The target is the ribosomal processing cysteine protease Prp from Spirochaetota: MITVMFNVYANGLLNTITISGHAEFDKKGKDIVCAAVSVLIQTFYMTLKQLDGLIVNLIDDKVFSVTIENDFKNYTETLYGICSFLLTGIYLLKKNYPDYIKIINKGVNNGTS

The starting design is a 66-residue minibinder: MSEITLGQIAHYATFVKVEIVNNDDPDPREVLRRLLESDAGEALREELKEKDMSKEEFVEAVLERL

Predicted structure:
Amino acid sequence: MITVMFNVYANGLLNTITISGHAEFDKKGKDIVCAAVSVLIQTFYMTLKQLDGLIVNLIDDKVFSVTIENDFKNYTETLYGICSFLLTGIYLLKKNYPDYIKIINKGVNNGTS
Amino acid sequence: MSEITLGQIAHYATFVKVEIVNNDDPDPREVLRRLLESDAGEALREELKEKDMSKEEFVEAVLERL
């Protein structure tokens, strides 16, 4: 099972999204669910990195985690579009592969809590 | 002059879709109402006041994109 965990800022934009686990839909190298999640989250990260001055942090270890810092510059509208695209992809994956995707919405993160 | 943008509406429509499929909750109005009353909705509530848009107008705009 792949776990998609995320929290949001007060304005609804994604703060941190973390991908962990394995779908086990098929064997490694042929797992279309794992491949779809991988492309979706990596594309999300690479798209964010194109926004000059936006601070985006990546953890790529046992989990894949992308964090957008709370200084959006003039990108708020662009970020609503990028985040909507990502969430649509997650929605479709959960809808089509409900037994292989778990979504955890952590809600608003006001920093340490 | 300042308005709630179509990009913002689309984002919240997508957020509602995720909440529905994740929680098996068929009531998108209630999802939006909880958001507007929550800590996550604080900035949105302030923006709606600033732009003289009612919560109900916002909810209807989001529901149209589901």

The binder's first helix lies along a target helix running through Glu77, Tyr80, Ser84, Leu87 and Tyr91, beside strands carrying Phe6, Ile103 and Asn105. Its first and third helices both reach a target loop spanning Ala10 to Leu14.

All structures and binding effects here are computed, and none has been tested experimentally. Every swap is made in the binder, on the best design so far, called the parent sequence.

## Variant 1

Problem: What happens when Gly7 changes to Ala and Ala10 to Ile?

Solution: The modelled interface improves, and both swaps are kept. Position 7 loses a backbone hydrogen bond to target Glu77, and position 10 still only grazes target Ser84. Binder Phe15 gains packing against target Val8, Gly12 and Leu87, so the benefit may be indirect.

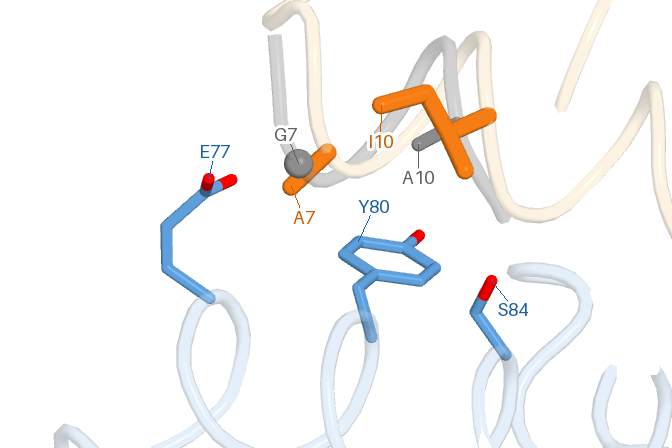
Gly7 to Ala and Ala10 to Ile (old side chains gray, new orange) beside target Glu77, Tyr80 and Ser84 (blue). In every panel, a dashed line is a polar contact in that particular model; the text follows the consensus of the predictions, so the two can differ.

## Variant 2

Problem: How do Ile10 to Asn, Ala40 to Ser and Ala43 to Gly fare?

Solution: They come out ahead in the prediction and carry forward. The contacts do not explain why: positions 10 and 40 keep their partners, while Gly43 nearly loses touch with target Ala10.

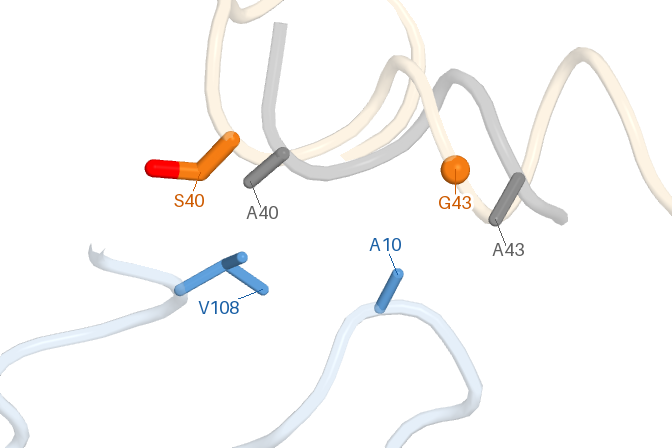
Ala40 to Ser and Ala43 to Gly, with target Ala10 and Val108.

## Variant 3

Problem: What follows from Thr5 to Asp and Val21 to Leu?

Solution: Predicted affinity falls sharply. In the parent sequence, which stays, Thr5 hydrogen-bonds to target Glu77 and Val21 rests against target Tyr91, Lys94 and Lys95. The variant cannot be placed reliably, leaving the cause unclear.

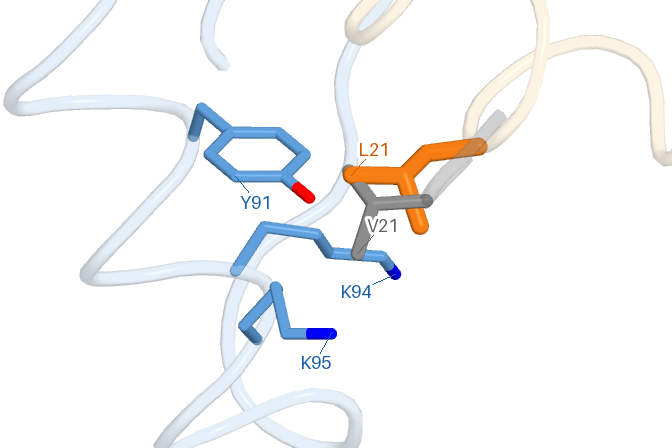
Val21 to Leu, with target Tyr91, Lys94 and Lys95.

## Variant 4

Problem: What about Phe15 to Tyr, Val21 to Gln and Glu47 to Gln?

Solution: This is expected to be a much weaker binder and is dropped. No dependable binding arrangement emerges. Added polarity may disturb the packing of Phe15 against target Phe6 or Val21 against target Tyr91.

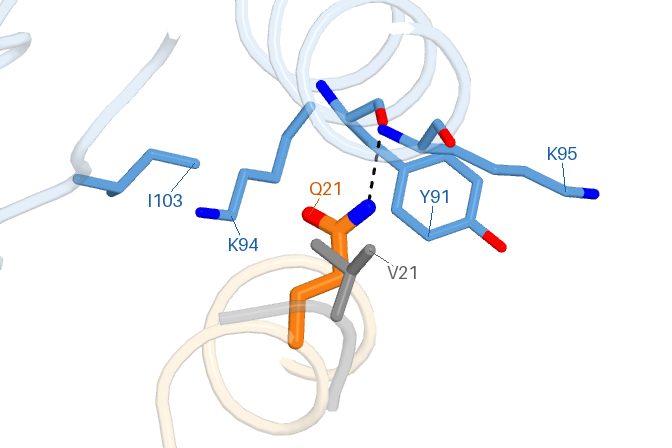
Val21 to Gln, with target Tyr91, Lys94, Lys95 and Ile103.

## Variant 5

Problem: What do Tyr12 to Leu and Val21 to Ala do?

Solution: The modelled interface deteriorates badly, so neither stays. Leu12 lacks tyrosine's hydrogen bond to the backbone of target Asn11. Ala21 still meets target Tyr91 but no longer reaches Lys94 or Lys95. Either loss could matter.

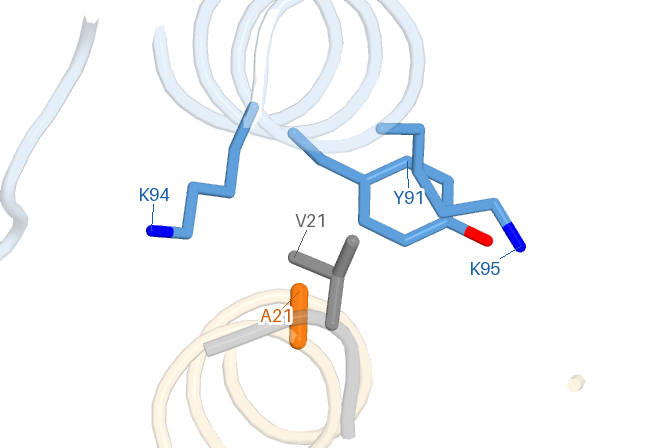
Val21 to Ala, with target Tyr91, Lys94 and Lys95.

## Variant 6

Problem: How does the design respond to His11 to Tyr and Phe15 to Leu?

Solution: Predicted affinity rises, and both join the parent sequence. Tyr11 keeps histidine's contacts and adds packing against target Leu13, Ser84 and Leu87. Leu15 only brushes target Phe6, which binder Val18 now covers. The larger ring at 11 plausibly fills its site better, though its effect is not isolated.

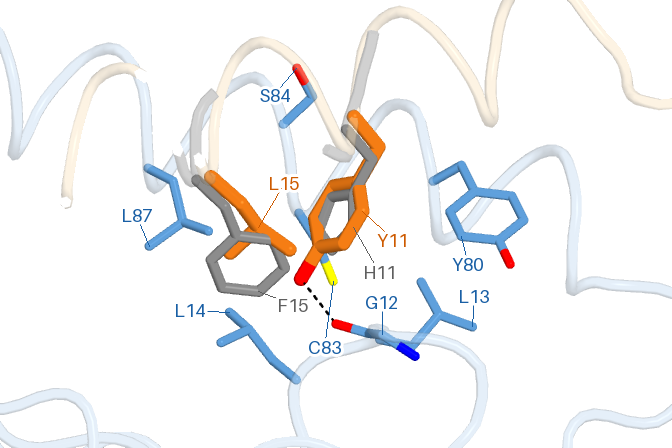
His11 to Tyr and Phe15 to Leu, with target Gly12, Leu13, Tyr80, Ser84 and Leu87.

## Variant 7

Problem: What comes of Tyr11 to Asn and Glu47 to Ala?

Solution: The predicted effect is strongly negative, and both are discarded. Asn11 retains the hydrogen bond to target Gly12, but its packing shrinks to target Tyr80 alone. Since Glu47 has little contact to lose, the missing ring is the likelier cause.

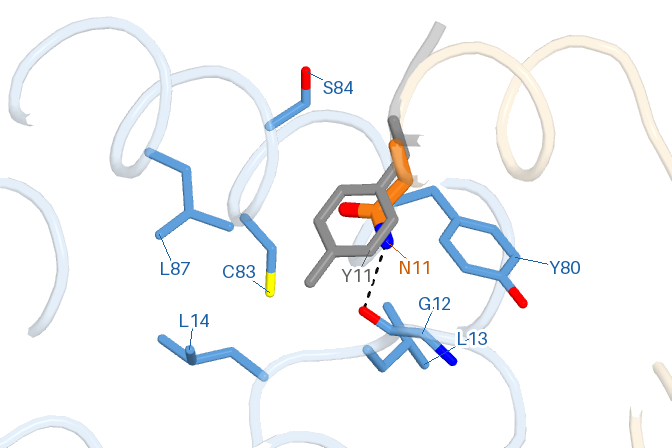
Tyr11 to Asn, with target Gly12, Leu13, Tyr80 and Leu87.

## Variant 8

Problem: Where do Lys17 to Thr and Val21 to Asp lead?

Solution: The pair comes out behind in the prediction and is set aside. Both positions still touch target Tyr91, but Asp21 trades packing against target Lys94 and Lys95 for a salt bridge to Lys94. That bridge may not repay the lost packing, which also thins at binder Tyr11 and Thr14.

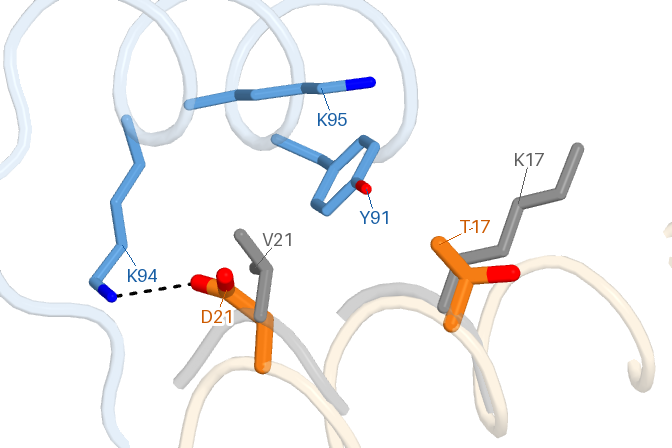
Lys17 to Thr and Val21 to Asp, with target Tyr91, Lys94 and Lys95.

## Variant 9

Problem: What is the effect of Thr14 to Arg and Val21 to Ile?

Solution: Predicted affinity falls steeply, and the parent sequence stands. Ile21 keeps valine's partners, but Arg14 loses the hydrogen bond to target Ser84. The binder shifts, and its Tyr12 loses hydrogen bonds to the target loop, suggesting that arginine is too bulky here.

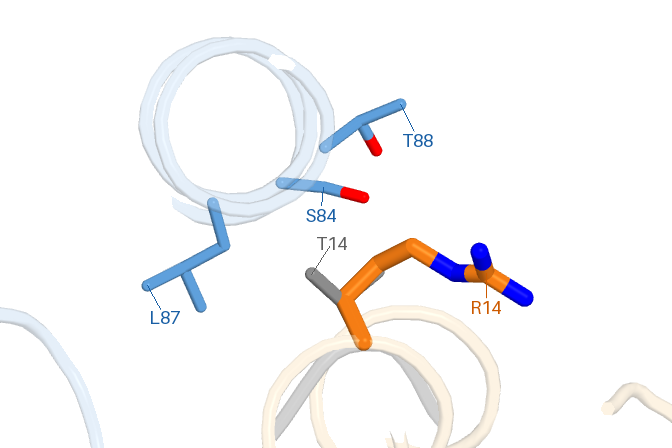
Thr14 to Arg, with target Ser84, Leu87 and Thr88.

## Variant 10

Problem: How do Lys17 to Arg and Gly43 to Glu perform?

Solution: The predicted effect is positive, and both are adopted. Arg17 leans on target Tyr91 just as lysine does. Glu43 packs against target Ala10 and Asn11, and main-chain hydrogen bonds now join Glu43 to target Ala10 and binder Ser40 to target Gly12. A closer hold on this loop probably helps.

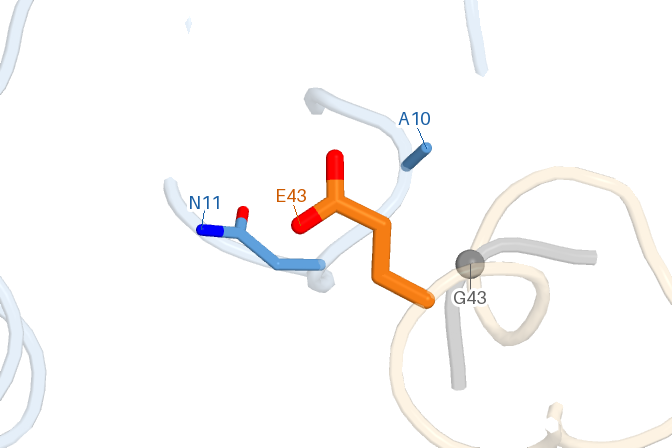
Gly43 to Glu, with target Ala10 and Asn11.

## Variant 11

Problem: What does Tyr12 to Trp do alone?

Solution: The result is expected to be a stronger binder and becomes the parent sequence. Trp12 gives up a hydrogen bond to target Asn11 and lies against target Gly12, while binder Tyr11 gains a bond to the backbone of target Leu14. Glycine leaves its backbone exposed, which may suit a broad, flat ring.

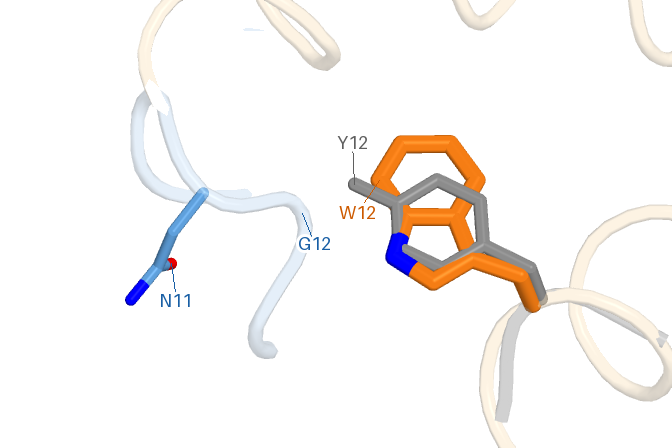
Tyr12 to Trp, with target Asn11 and Gly12.

## Variant 12

Problem: What happens with Trp12 to Ser and Glu43 to Tyr?

Solution: The variant comes out far behind in the prediction and is dropped. Ser12 makes no lasting contact, and Tyr43 loses its hold on target Ala10. Binder Tyr11 and Ser40 each lose a hydrogen bond too, suggesting a general loosening around the target loop.

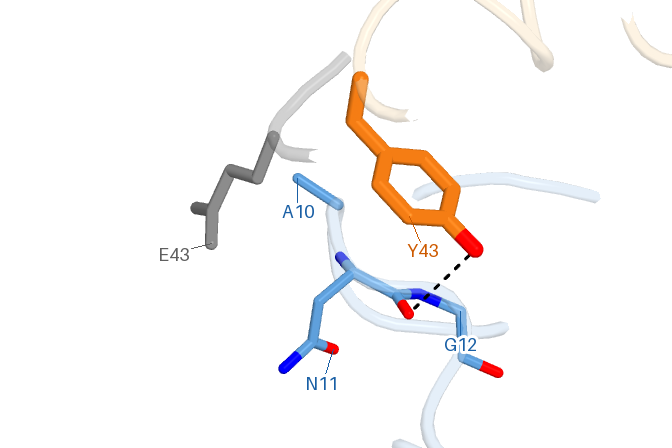
Glu43 to Tyr, with target Ala10, Asn11 and Gly12.

## Variant 13

Problem: How about Ala7 to Asp, Arg17 to Ala and Glu42 to Asp?

Solution: The modelled interface deteriorates, so none is kept. Positions 17 and 42 retain their partners. Whereas Ala7 packs against target Tyr80, Asp7 brings a negative charge near target Glu77, making repulsion a likely contributor.

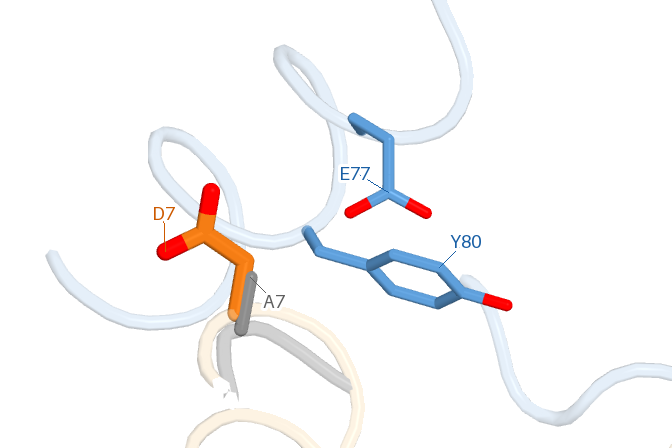
Ala7 to Asp, with target Glu77 and Tyr80.

## Variant 14

Problem: What does the charge reversal Glu42 to Arg do?

Solution: Predicted affinity is essentially unchanged, and Glu42 stays. Arginine adds packing against target Ala10 and keeps the hydrogen bond to it. That bond joins two backbones, which may explain the tolerance.

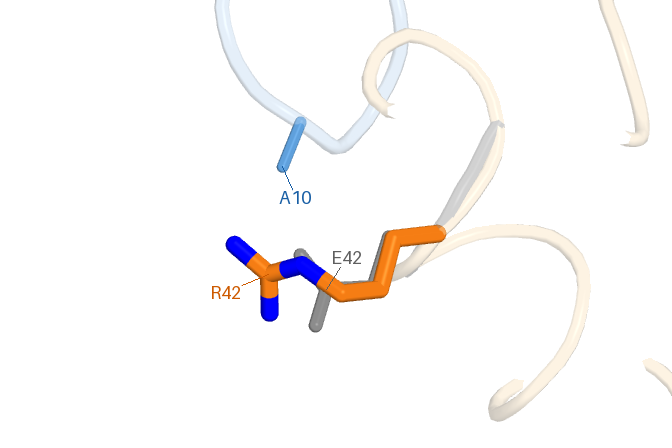
Glu42 to Arg, with target Ala10.

## Variant 15

Problem: What results from Ser40 to Asn and Glu43 to Gln?

Solution: A far weaker binder is expected, and the parent sequence remains. Asn40 touches target Val8 but loses the main-chain bond to target Gly12. Gln43 preserves glutamate's contacts, pointing toward position 40, although the lost charge could also count.

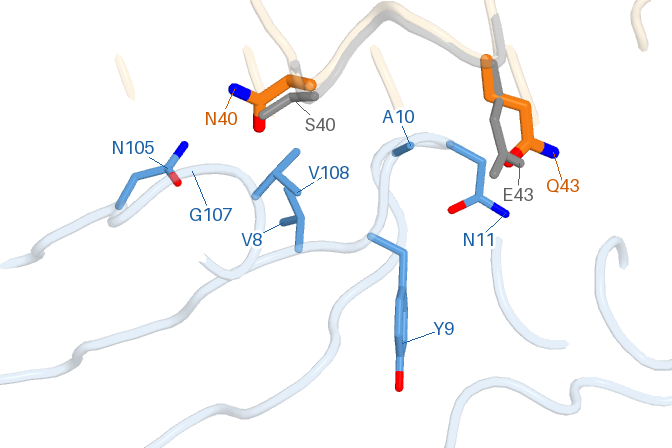
Ser40 to Asn and Glu43 to Gln, with target Val8, Ala10, Asn11 and Val108.

## Variant 16

Problem: How do Leu15 to Val and Ser40 to Leu turn out?

Solution: The predicted effect is negative, so neither carries forward. Leu40 keeps the bond to target Gly12 and adds packing against target Val8. Val15 loses light contacts with target Phe6 and Gly12, and binder Tyr11 loses its bond to target Leu14, perhaps outweighing that gain.

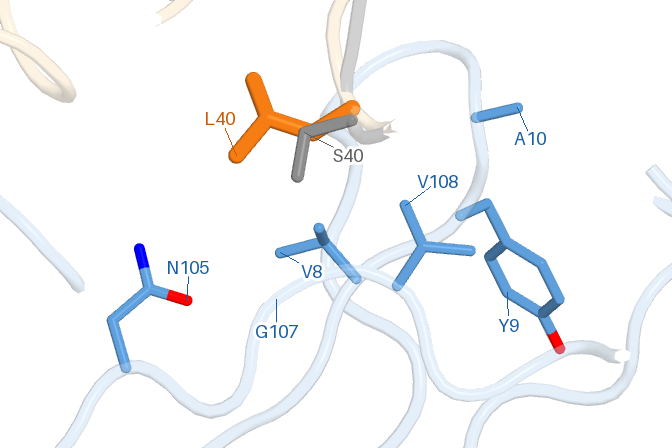
Ser40 to Leu, with target Val8, Ala10 and Val108.

## Variant 17

Problem: What changes with Tyr11 to Phe and Glu43 to Gln?

Solution: Predicted affinity falls, and both are left out. Lacking a hydroxyl, Phe11 loses the hydrogen bonds to target Gly12 and Leu14, and its packing against target Leu87 also goes. Gln43 again keeps its contacts, so the hydroxyl probably matters, though neither swap is tested alone.

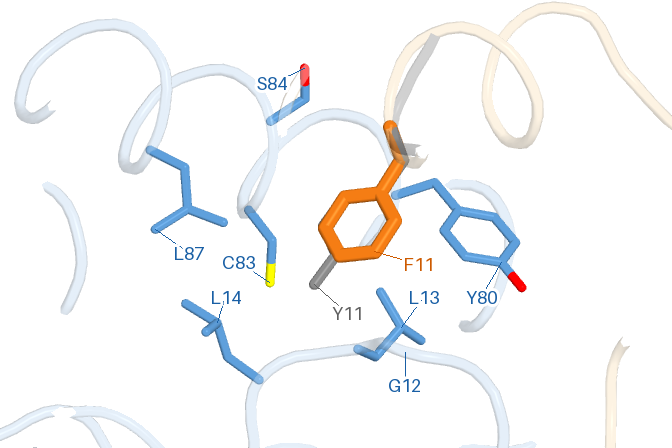
Tyr11 to Phe, with target Gly12, Leu14, Tyr80 and Leu87.

## The final design

Variant 11 is the best overall, far ahead of the start in the prediction and with a confidently modelled interface: MSEITLAQINYWATLVRVEIVNNDDPDPREVLRRLLESDSGEELREELKEKDMSKEEFVEAVLERL

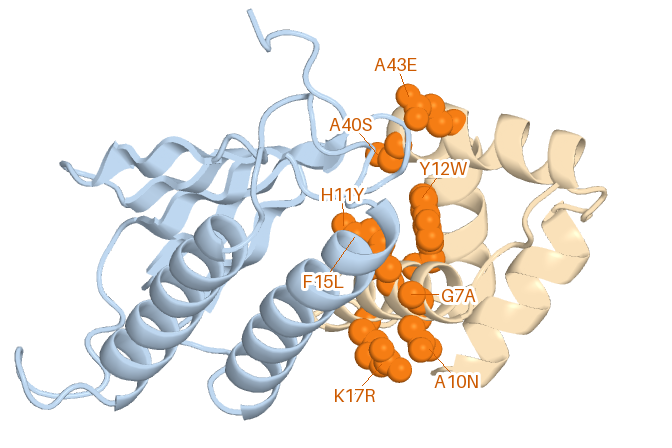
The final complex, with the target pale blue, the binder pale orange and side chains that differ from the start as orange spheres.

The predictions favor two aromatic residues on the binder's first helix. Tyr11 packs between the target's helix and loop while hydrogen-bonding to the loop backbone. Trp12, the only gain isolated by a single swap, covers target Gly12.

Along the same binder helix, they favor small, uncharged Ala7 against target Tyr80, compact, polar Thr14 at target Ser84, and hydrophobic Val21 against target Tyr91, Lys94 and Lys95. Binder Val18, never varied, packs against target Phe6, Leu87 and Ile103. The third helix holds the target loop through backbone bonds at binder positions 40, 42 and 43, with Ser favored at 40, Glu at 43, and either Glu or Arg accepted at 42.

The models argue against a negative charge at binder position 7, losing the ring or hydroxyl at 11, nonaromatic residues at 12, and larger side chains at 14 or 40. Every variant replacing Val21 also falls behind. These cautions all come from combined swaps, so each remains an inference.